The target is an ATP-binding protein from Aureispira.

Target sequence: MNTQEITIHSSSETYDAIAGLEQFAKIYEIPAVVIQKINIAIKELLFSILGYTTLEQQSTPIELILSLSTTGRLIIELRYGGTAFNPFFPANQSLKKQSSLEDIGSLGLHLVRKCMDSYYYKQENQLNVVSLCKNRV

Starting binder sequence: MDVSELFTDPKLGKYSLLFARAYFAWKETDNPKKILKLAVKKLRENGISDEQIKMMYDVMEKIFP

The predicted pose of the binder on its target:
Amino acid sequence: MNTQEITIHSSSETYDAIAGLEQFAKIYEIPAVVIQKINIAIKELLFSILGYTTLEQQSTPIELILSLSTTGRLIIELRYGGTAFNPFFPANQSLKKQSSLEDIGSLGLHLVRKCMDSYYYKQENQLNVVSLCKNRV
Amino acid sequence: MDVSELFTDPKLGKYSLLFARAYFAWKETDNPKKILKLAVKKLRENGISDEQIKMMYDVMEKIFP
């Protein structure tokens, strides 16, 4: 299992985390289309989590954990503190017809679902844990 | 310009996500193309070039053919 951990302290560090993902992809030769889907999914989730948990350093940082399994599956885990927050919870409400740019903000979670092969939310040791999985090819 | 900058640059990353949402609304839900046109207008108003917008479109076409 090849693993990289990235710590995100604020919204300004989101792009450093994406740069780390791009480096991970280069090291393990992950196809560009796969990484582009993962980039979209991670950005959507980070914006959702950071928008909920305030940007003012009052909680533990977000840990992004990137893993490549021996079977070639990419596993992405986001671990974050604070109040229980499942970013997937309201997703069914966002499929209504969209007529403005404000309306499409709610499509973020459907975009994550379309980009990833599977996803899961749980609480573990008082942390929120989001897990995503994508096949390498 | 390298496609990776669409995701790693703070300004491009923000607007590439807005574009992705608008493209998804058009292609994968029953929304008219005007949503994508509104997103493109917003991107241009914020200094995103037509070349950068084309790169965003090309990425999204691969994801949602």

Every structure and binding outcome here is a computer prediction, not a measurement.

What happens with proline in place of the binder's Asn31 and serine in place of its Met60? The mutant comes out level with the starting design, our first incumbent, in the prediction. Asn31, in a loop, lies against target Lys97 and Gln98 and hydrogen-bonds to the Gln98 backbone. Proline has no donor for that bond and only grazes Gln98, while Ser60 gives up methionine's faint touch on target Ile40. Contacts elsewhere are both gained and lost, which may even things out. Neither edit is kept.

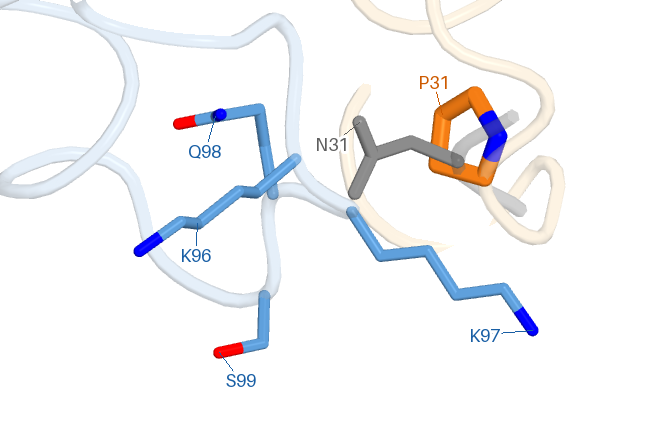
Proline in place of binder Asn31 near target Lys96 to Ser99, with the old side chain gray, the new one orange and target residues blue. These views use one predicted model apiece and draw its polar contacts as dashes; the text follows the consensus of the predictions, so the two can differ.

How does the binder fare with alanine in place of Ser4 and valine in place of Ile63? The prediction puts it about even with the incumbent, which stays. Ala4, in the first helix, rests against target Glu22, which serine hardly reaches. Val63, in the last helix, keeps isoleucine's contact with target Lys37 and adds Ile40. These small nonpolar additions bring no clear benefit.

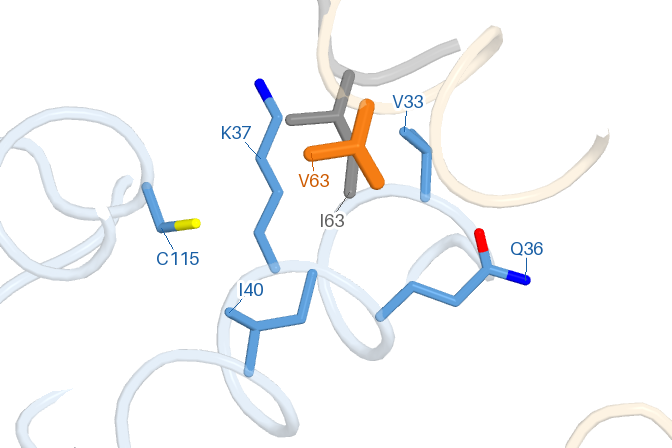
Valine in place of binder Ile63, with target Val33, Gln36, Lys37 and Ile40.

What about tryptophan in place of the binder's Ala22 and glycine in place of its Val59? This mutant comes out behind in the prediction and is dropped. Ala22, in the second helix, just brushes target Ile104, whereas the large indole ring reaches Leu101. Gly59 loses valine's contact with target Gln36, and binder Phe7 shifts from Gln36 and Asn39 toward Ile40 and Lys43. Glycine may loosen the last helix, or tryptophan may nudge the binder out of position, but the two effects cannot be separated.

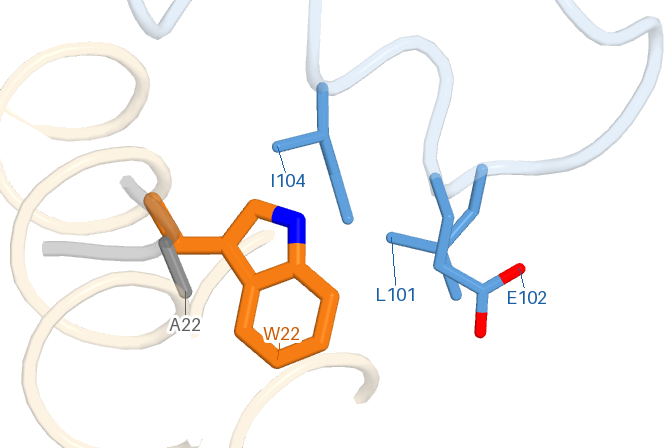
Tryptophan in place of binder Ala22, with target Leu101, Glu102 and Ile104.

Suppose the binder has tyrosine in place of both Arg21 and Phe24, and tryptophan in place of Asp30? In the prediction it falls behind, so the incumbent holds. Arg21, in the second helix, forms a salt bridge with target Glu44 and lies against Ile104 and Gly105. Tyr21 trades the bridge for a neutral hydrogen bond and extends to Gly108 and Leu111, while binder Leu17 loses touch with Glu44. Tyr24 keeps phenylalanine's target neighbors, Leu107, His110, Leu111 and Lys114, and Trp30 only skims target Lys97, as aspartate does. The lost charge pair or a hydroxyl among leucines could outweigh the wider contact.

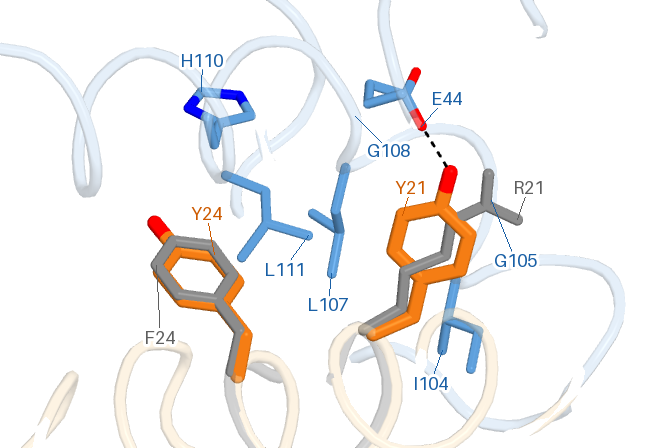
Tyrosines in place of binder Arg21 and Phe24, with target Glu44, Ile104, Leu107, His110 and Leu111.

Does anything change with glutamate in place of the binder's Phe7 and glutamine in place of its Val59? Predicted binding stays about the same, and both edits are set aside. Phe7, in the first helix, leans on target Gln36 and Asn39. Glu7 keeps Asn39, leaves Gln36 and forms a salt bridge with target Lys43. Gln59 meets Gln36 just as valine does. This polar stretch of target seems to accept either a ring or a complementary charge.

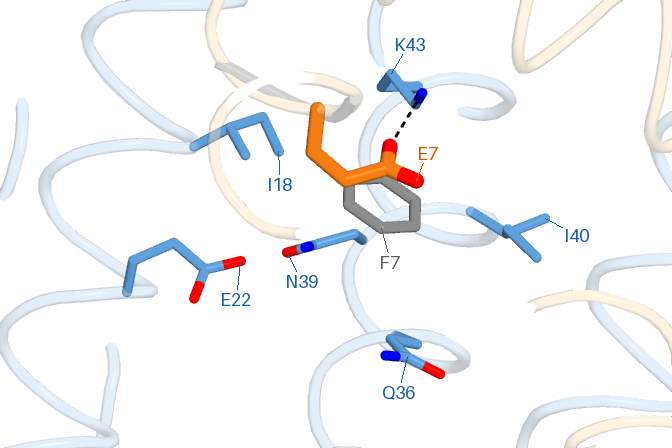
Glutamate in place of binder Phe7, with target Gln36, Asn39, Ile40 and Lys43.

What does valine in place of the binder's Ile35 do alone? It comes out level in the prediction and is not adopted. Ile35, in the third helix, lies along target Gln98, Ser99, Ser100 and Ile104. Valine, a carbon shorter, retains only Ser99 and Ile104, so the other contacts appear to contribute little.

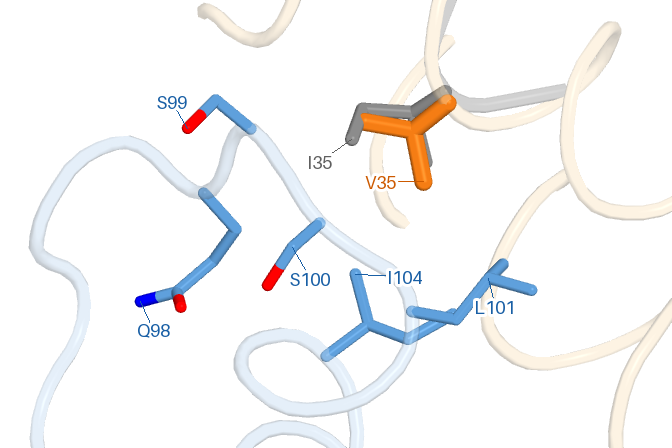
Valine in place of binder Ile35, with target Gln98 to Leu101 and Ile104.

Where do tryptophan in place of the binder's Leu18 and tyrosine in place of its Glu28 leave the design? It is neither ahead nor behind in the prediction, and the incumbent remains. Both positions are in the second helix. Trp18 settles against target Leu101 and Ile104, which leucine scarcely reaches. Tyr28 still touches target Lys114 but cannot form glutamate's salt bridge with it. A hydrophobic gain may be offsetting an electrostatic loss.

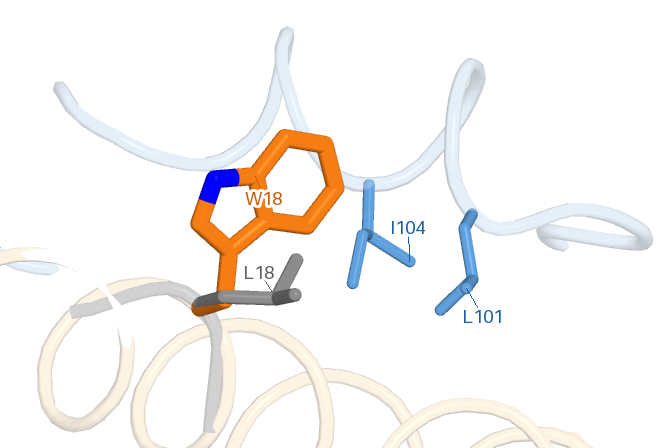
Tryptophan in place of binder Leu18, with target Leu101 and Ile104.

How about serine in place of the binder's Asn31? The prediction is essentially unchanged, and the edit is left out. Serine's hydroxyl can donate a hydrogen bond as asparagine's amide does, and the link to the target's Gln98 backbone survives. Contact with target Lys97 goes, while binder Phe24 picks up target Leu95. A smaller polar residue seems sufficient in this loop.

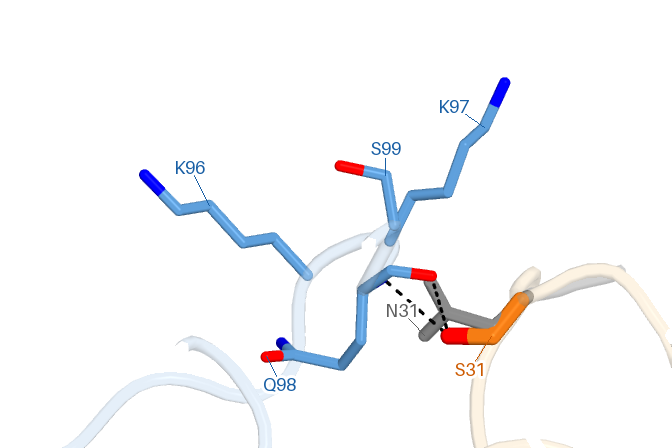
Serine in place of binder Asn31, with target Lys96 to Ser99.

What follows from lysine in place of the binder's Ile63? The mutant comes out far behind in the prediction and is discarded. Isoleucine rests against target Lys37, but with lysine the binder has no reliable modelled placement, so there are no new contacts to read. A plausible cause is a positive charge brought next to Lys37, at a site where a nonpolar side chain fits.

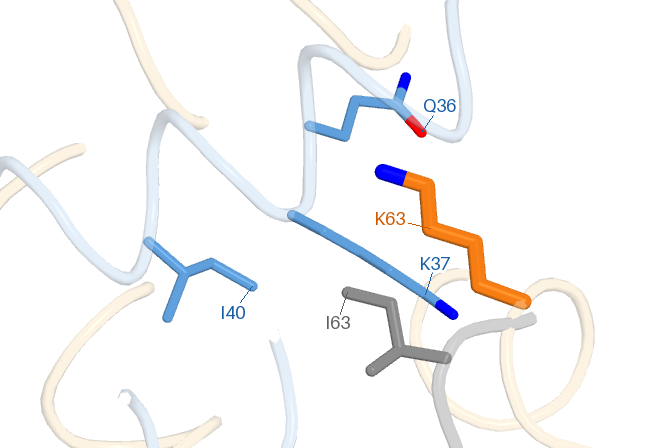
Lysine in place of binder Ile63, with target Gln36, Lys37 and Ile40.

What if the binder carries isoleucine in place of Phe7, asparagine in place of Arg21 and arginine in place of Lys62? The prediction leaves it far behind the incumbent, and none of the edits survives. The original residues meet target Gln36 and Asn39, the Glu44 region, and Val33, respectively, but how the mutant docks is too uncertain to describe. Asparagine is short and uncharged and could not reproduce the Glu44 salt bridge, though any of the edits may share the blame.

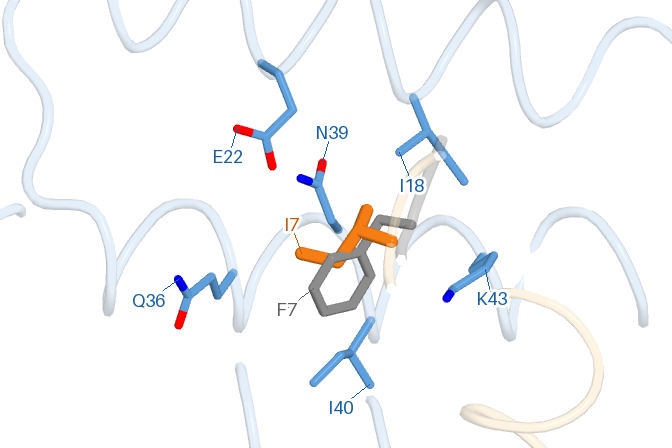
Isoleucine in place of binder Phe7, with target Gln36, Asn39, Ile40 and Lys43.

And leucine in place of the binder's Ile63? This one draws level in the prediction, leaving the incumbent as it is. Leucine keeps target Lys37 and also reaches Val33 and Gln36, while binder Val59 loses Gln36. Taken with valine and lysine, this suggests that nonpolar character matters more at position 63 than exact shape.

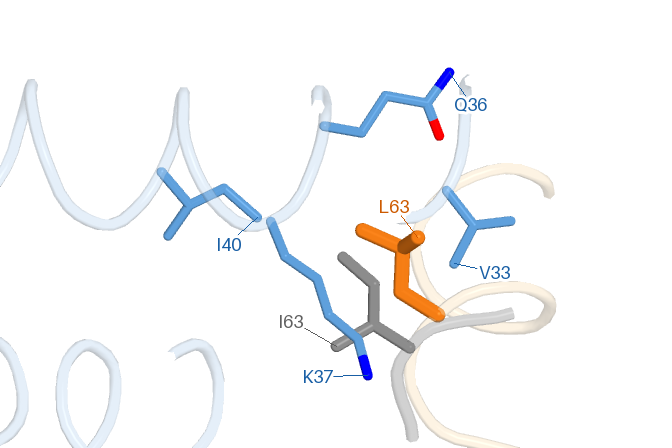
Leucine in place of binder Ile63, with target Val33, Gln36, Lys37 and Ile40.

What comes of methionine in place of each of the binder's Arg21, Leu38 and Phe64? The prediction shows no real difference, and the edits are not retained. Met21 keeps target Ile104 but loses Gly105 and the Glu44 salt bridge. Met38 meets target Leu101 as leucine does, and Met64 takes over phenylalanine's contacts with target Leu111 and Lys114. The bridge is thus dispensable in this combination, so its loss is unlikely to be the whole explanation for the earlier setbacks involving position 21.

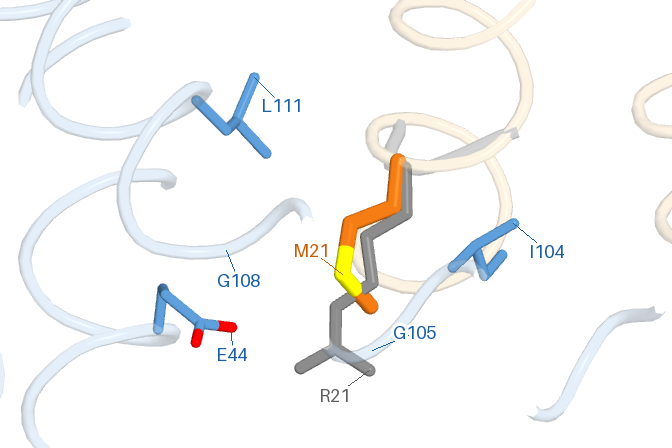
Methionine in place of binder Arg21, with target Glu44, Ile104, Gly105 and Leu111.

What is the effect of glutamine in place of the binder's Leu17? The mutant comes out far ahead in the prediction and becomes the incumbent. Leu17, in the second helix, lies against target Lys43 and Glu44 but cannot hydrogen-bond with their charged ends. Glutamine keeps those contacts, adds target Ile40, and hydrogen-bonds to Lys43, Glu44 and the Ile40 backbone. With no other edit present, the credit belongs to Gln17. Its amide both donates and accepts hydrogen bonds, which probably satisfies polar groups that leucine merely covers.

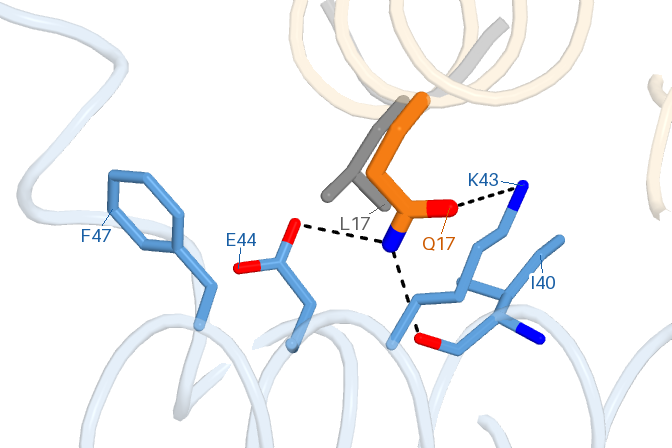
Glutamine in place of binder Leu17, with target Ile40, Lys43, Glu44 and Phe47.

With Gln17 present, how do glutamate in place of the binder's Lys14 and valine in place of its Ile63 fare? The pair moves ahead in the prediction, and both edits are carried forward. Glu14, in the second helix, keeps the backbone hydrogen bond that lysine makes to target Tyr15. Val63 holds on to target Lys37 and exchanges Gln36 for the nonpolar Ile40. That exchange may help, as may a negative charge near a lysine-rich target face. Valine's earlier mutant was level, however, and neither edit is isolated here.

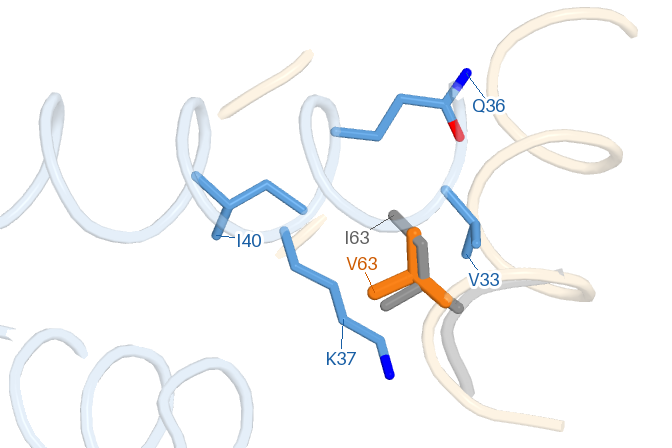
Valine in place of binder Ile63, with target Val33, Gln36, Lys37 and Ile40.

What happens on adding glycine in place of the binder's Asp30, serine in place of its Asn31 and glutamate in place of its Leu38? In the prediction this mutant comes out ahead, and it takes over as incumbent. Asn31 by now only touches target Gln98, and Ser31 restores the hydrogen bond to that residue's backbone. Gly30 grazes target Lys97, where aspartate has no lasting contact, and Glu38 keeps leucine's contact with target Leu101. Binder Phe24 gains target Leu95 and Leu107, though some nonpolar contacts elsewhere disappear. A more flexible loop may seat better, but serine alone made no difference earlier, and the credit cannot be divided.

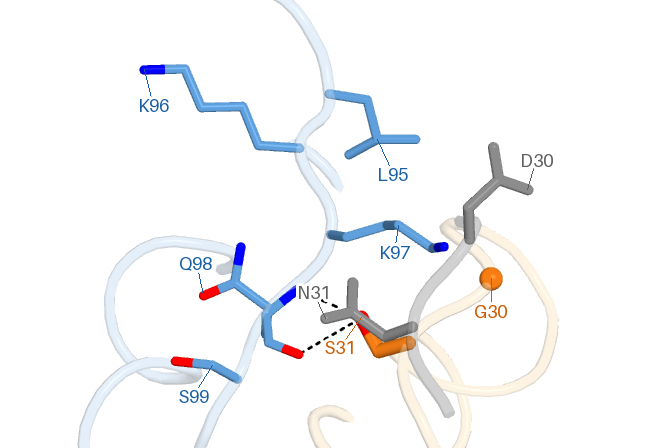
Glycine in place of binder Asp30 and serine in place of Asn31, with target Leu95 to Ser99.

How does the binder respond to leucine in place of Phe7, glutamine in place of Asp9 and isoleucine in place of Arg21? It slips behind in the prediction, and the edits are dropped. Leu7 preserves the contacts with target Gln36, Asn39 and Lys43, and Gln9, like aspartate, only brushes target Tyr15. Ile21 keeps target Ile104 but loses Gly105 and the Glu44 salt bridge. Elsewhere, binder Glu14 loses a hydrogen bond to Tyr15 and binder Phe64 leaves target Cys115, while other contacts form. Met21 makes the same contact as Ile21 in a mutant that stays level, so the contacts do not settle the cause.

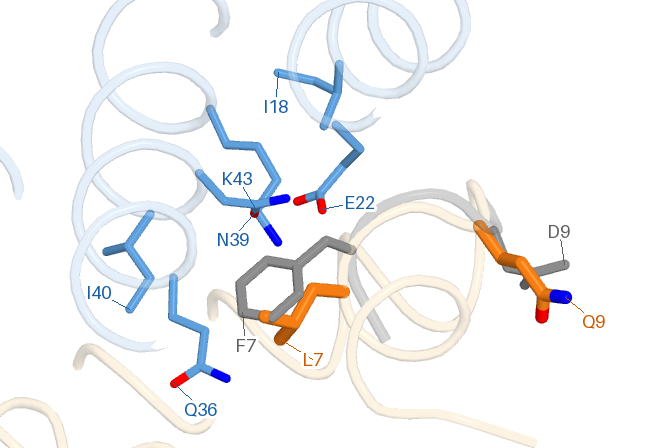
Leucine in place of binder Phe7 and glutamine in place of Asp9, with target Glu22, Gln36, Asn39 and Lys43.

The best design overall carries Glu14, Gln17, Gly30, Ser31, Glu38 and Val63. It comes out far ahead of the start in the prediction, with a confidently modelled interface.

Final binder sequence: MDVSELFTDPKLGEYSQLFARAYFAWKETGSPKKILKEAVKKLRENGISDEQIKMMYDVMEKVFP

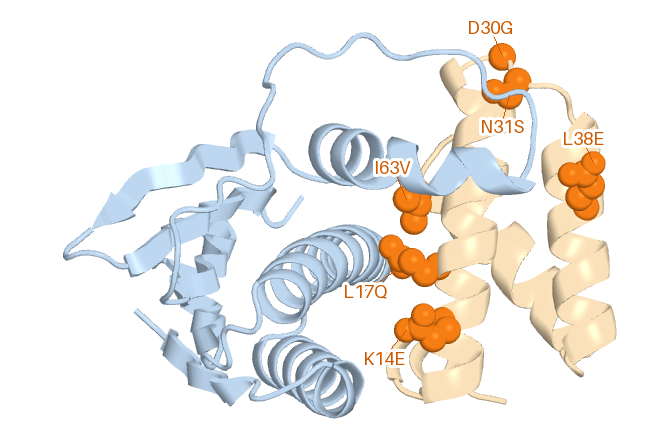
The whole final complex, with the target pale blue, the binder pale orange and the side chains that differ from the start as orange spheres.

What, then, does this target want from a binder? Above all, the predictions favor glutamine at binder position 17, hydrogen-bonding into the target patch of Ile40, Lys43 and Glu44. Beside it, Arg21 pairing with target Glu44 is the safest choice: no mutant lacking it comes out ahead, though all carry other edits and the methionine version holds level. Binder Phe24 supplies a nonpolar ring for target Leu95, Leu107 and Leu111, with Glu28 pairing with target Lys114. Position 63 suits a modest aliphatic side chain against target Lys37 and Ile40.

Toward the edges, the favored design has binder Thr8 against target Ile18, Ala19 and Glu22, Glu14 at target Tyr15, and a small hydrogen-bond donor, Ser31, at the target's Gln98 backbone. Binder positions 7, 35 and 38 appear more forgiving. The predictions argue most clearly against lysine at 63 and, less directly, against pairing glycine at 59 with tryptophan at 22. Added aromatic bulk brings no predicted gain in these mutants, while matching the target's polar groups brings the largest.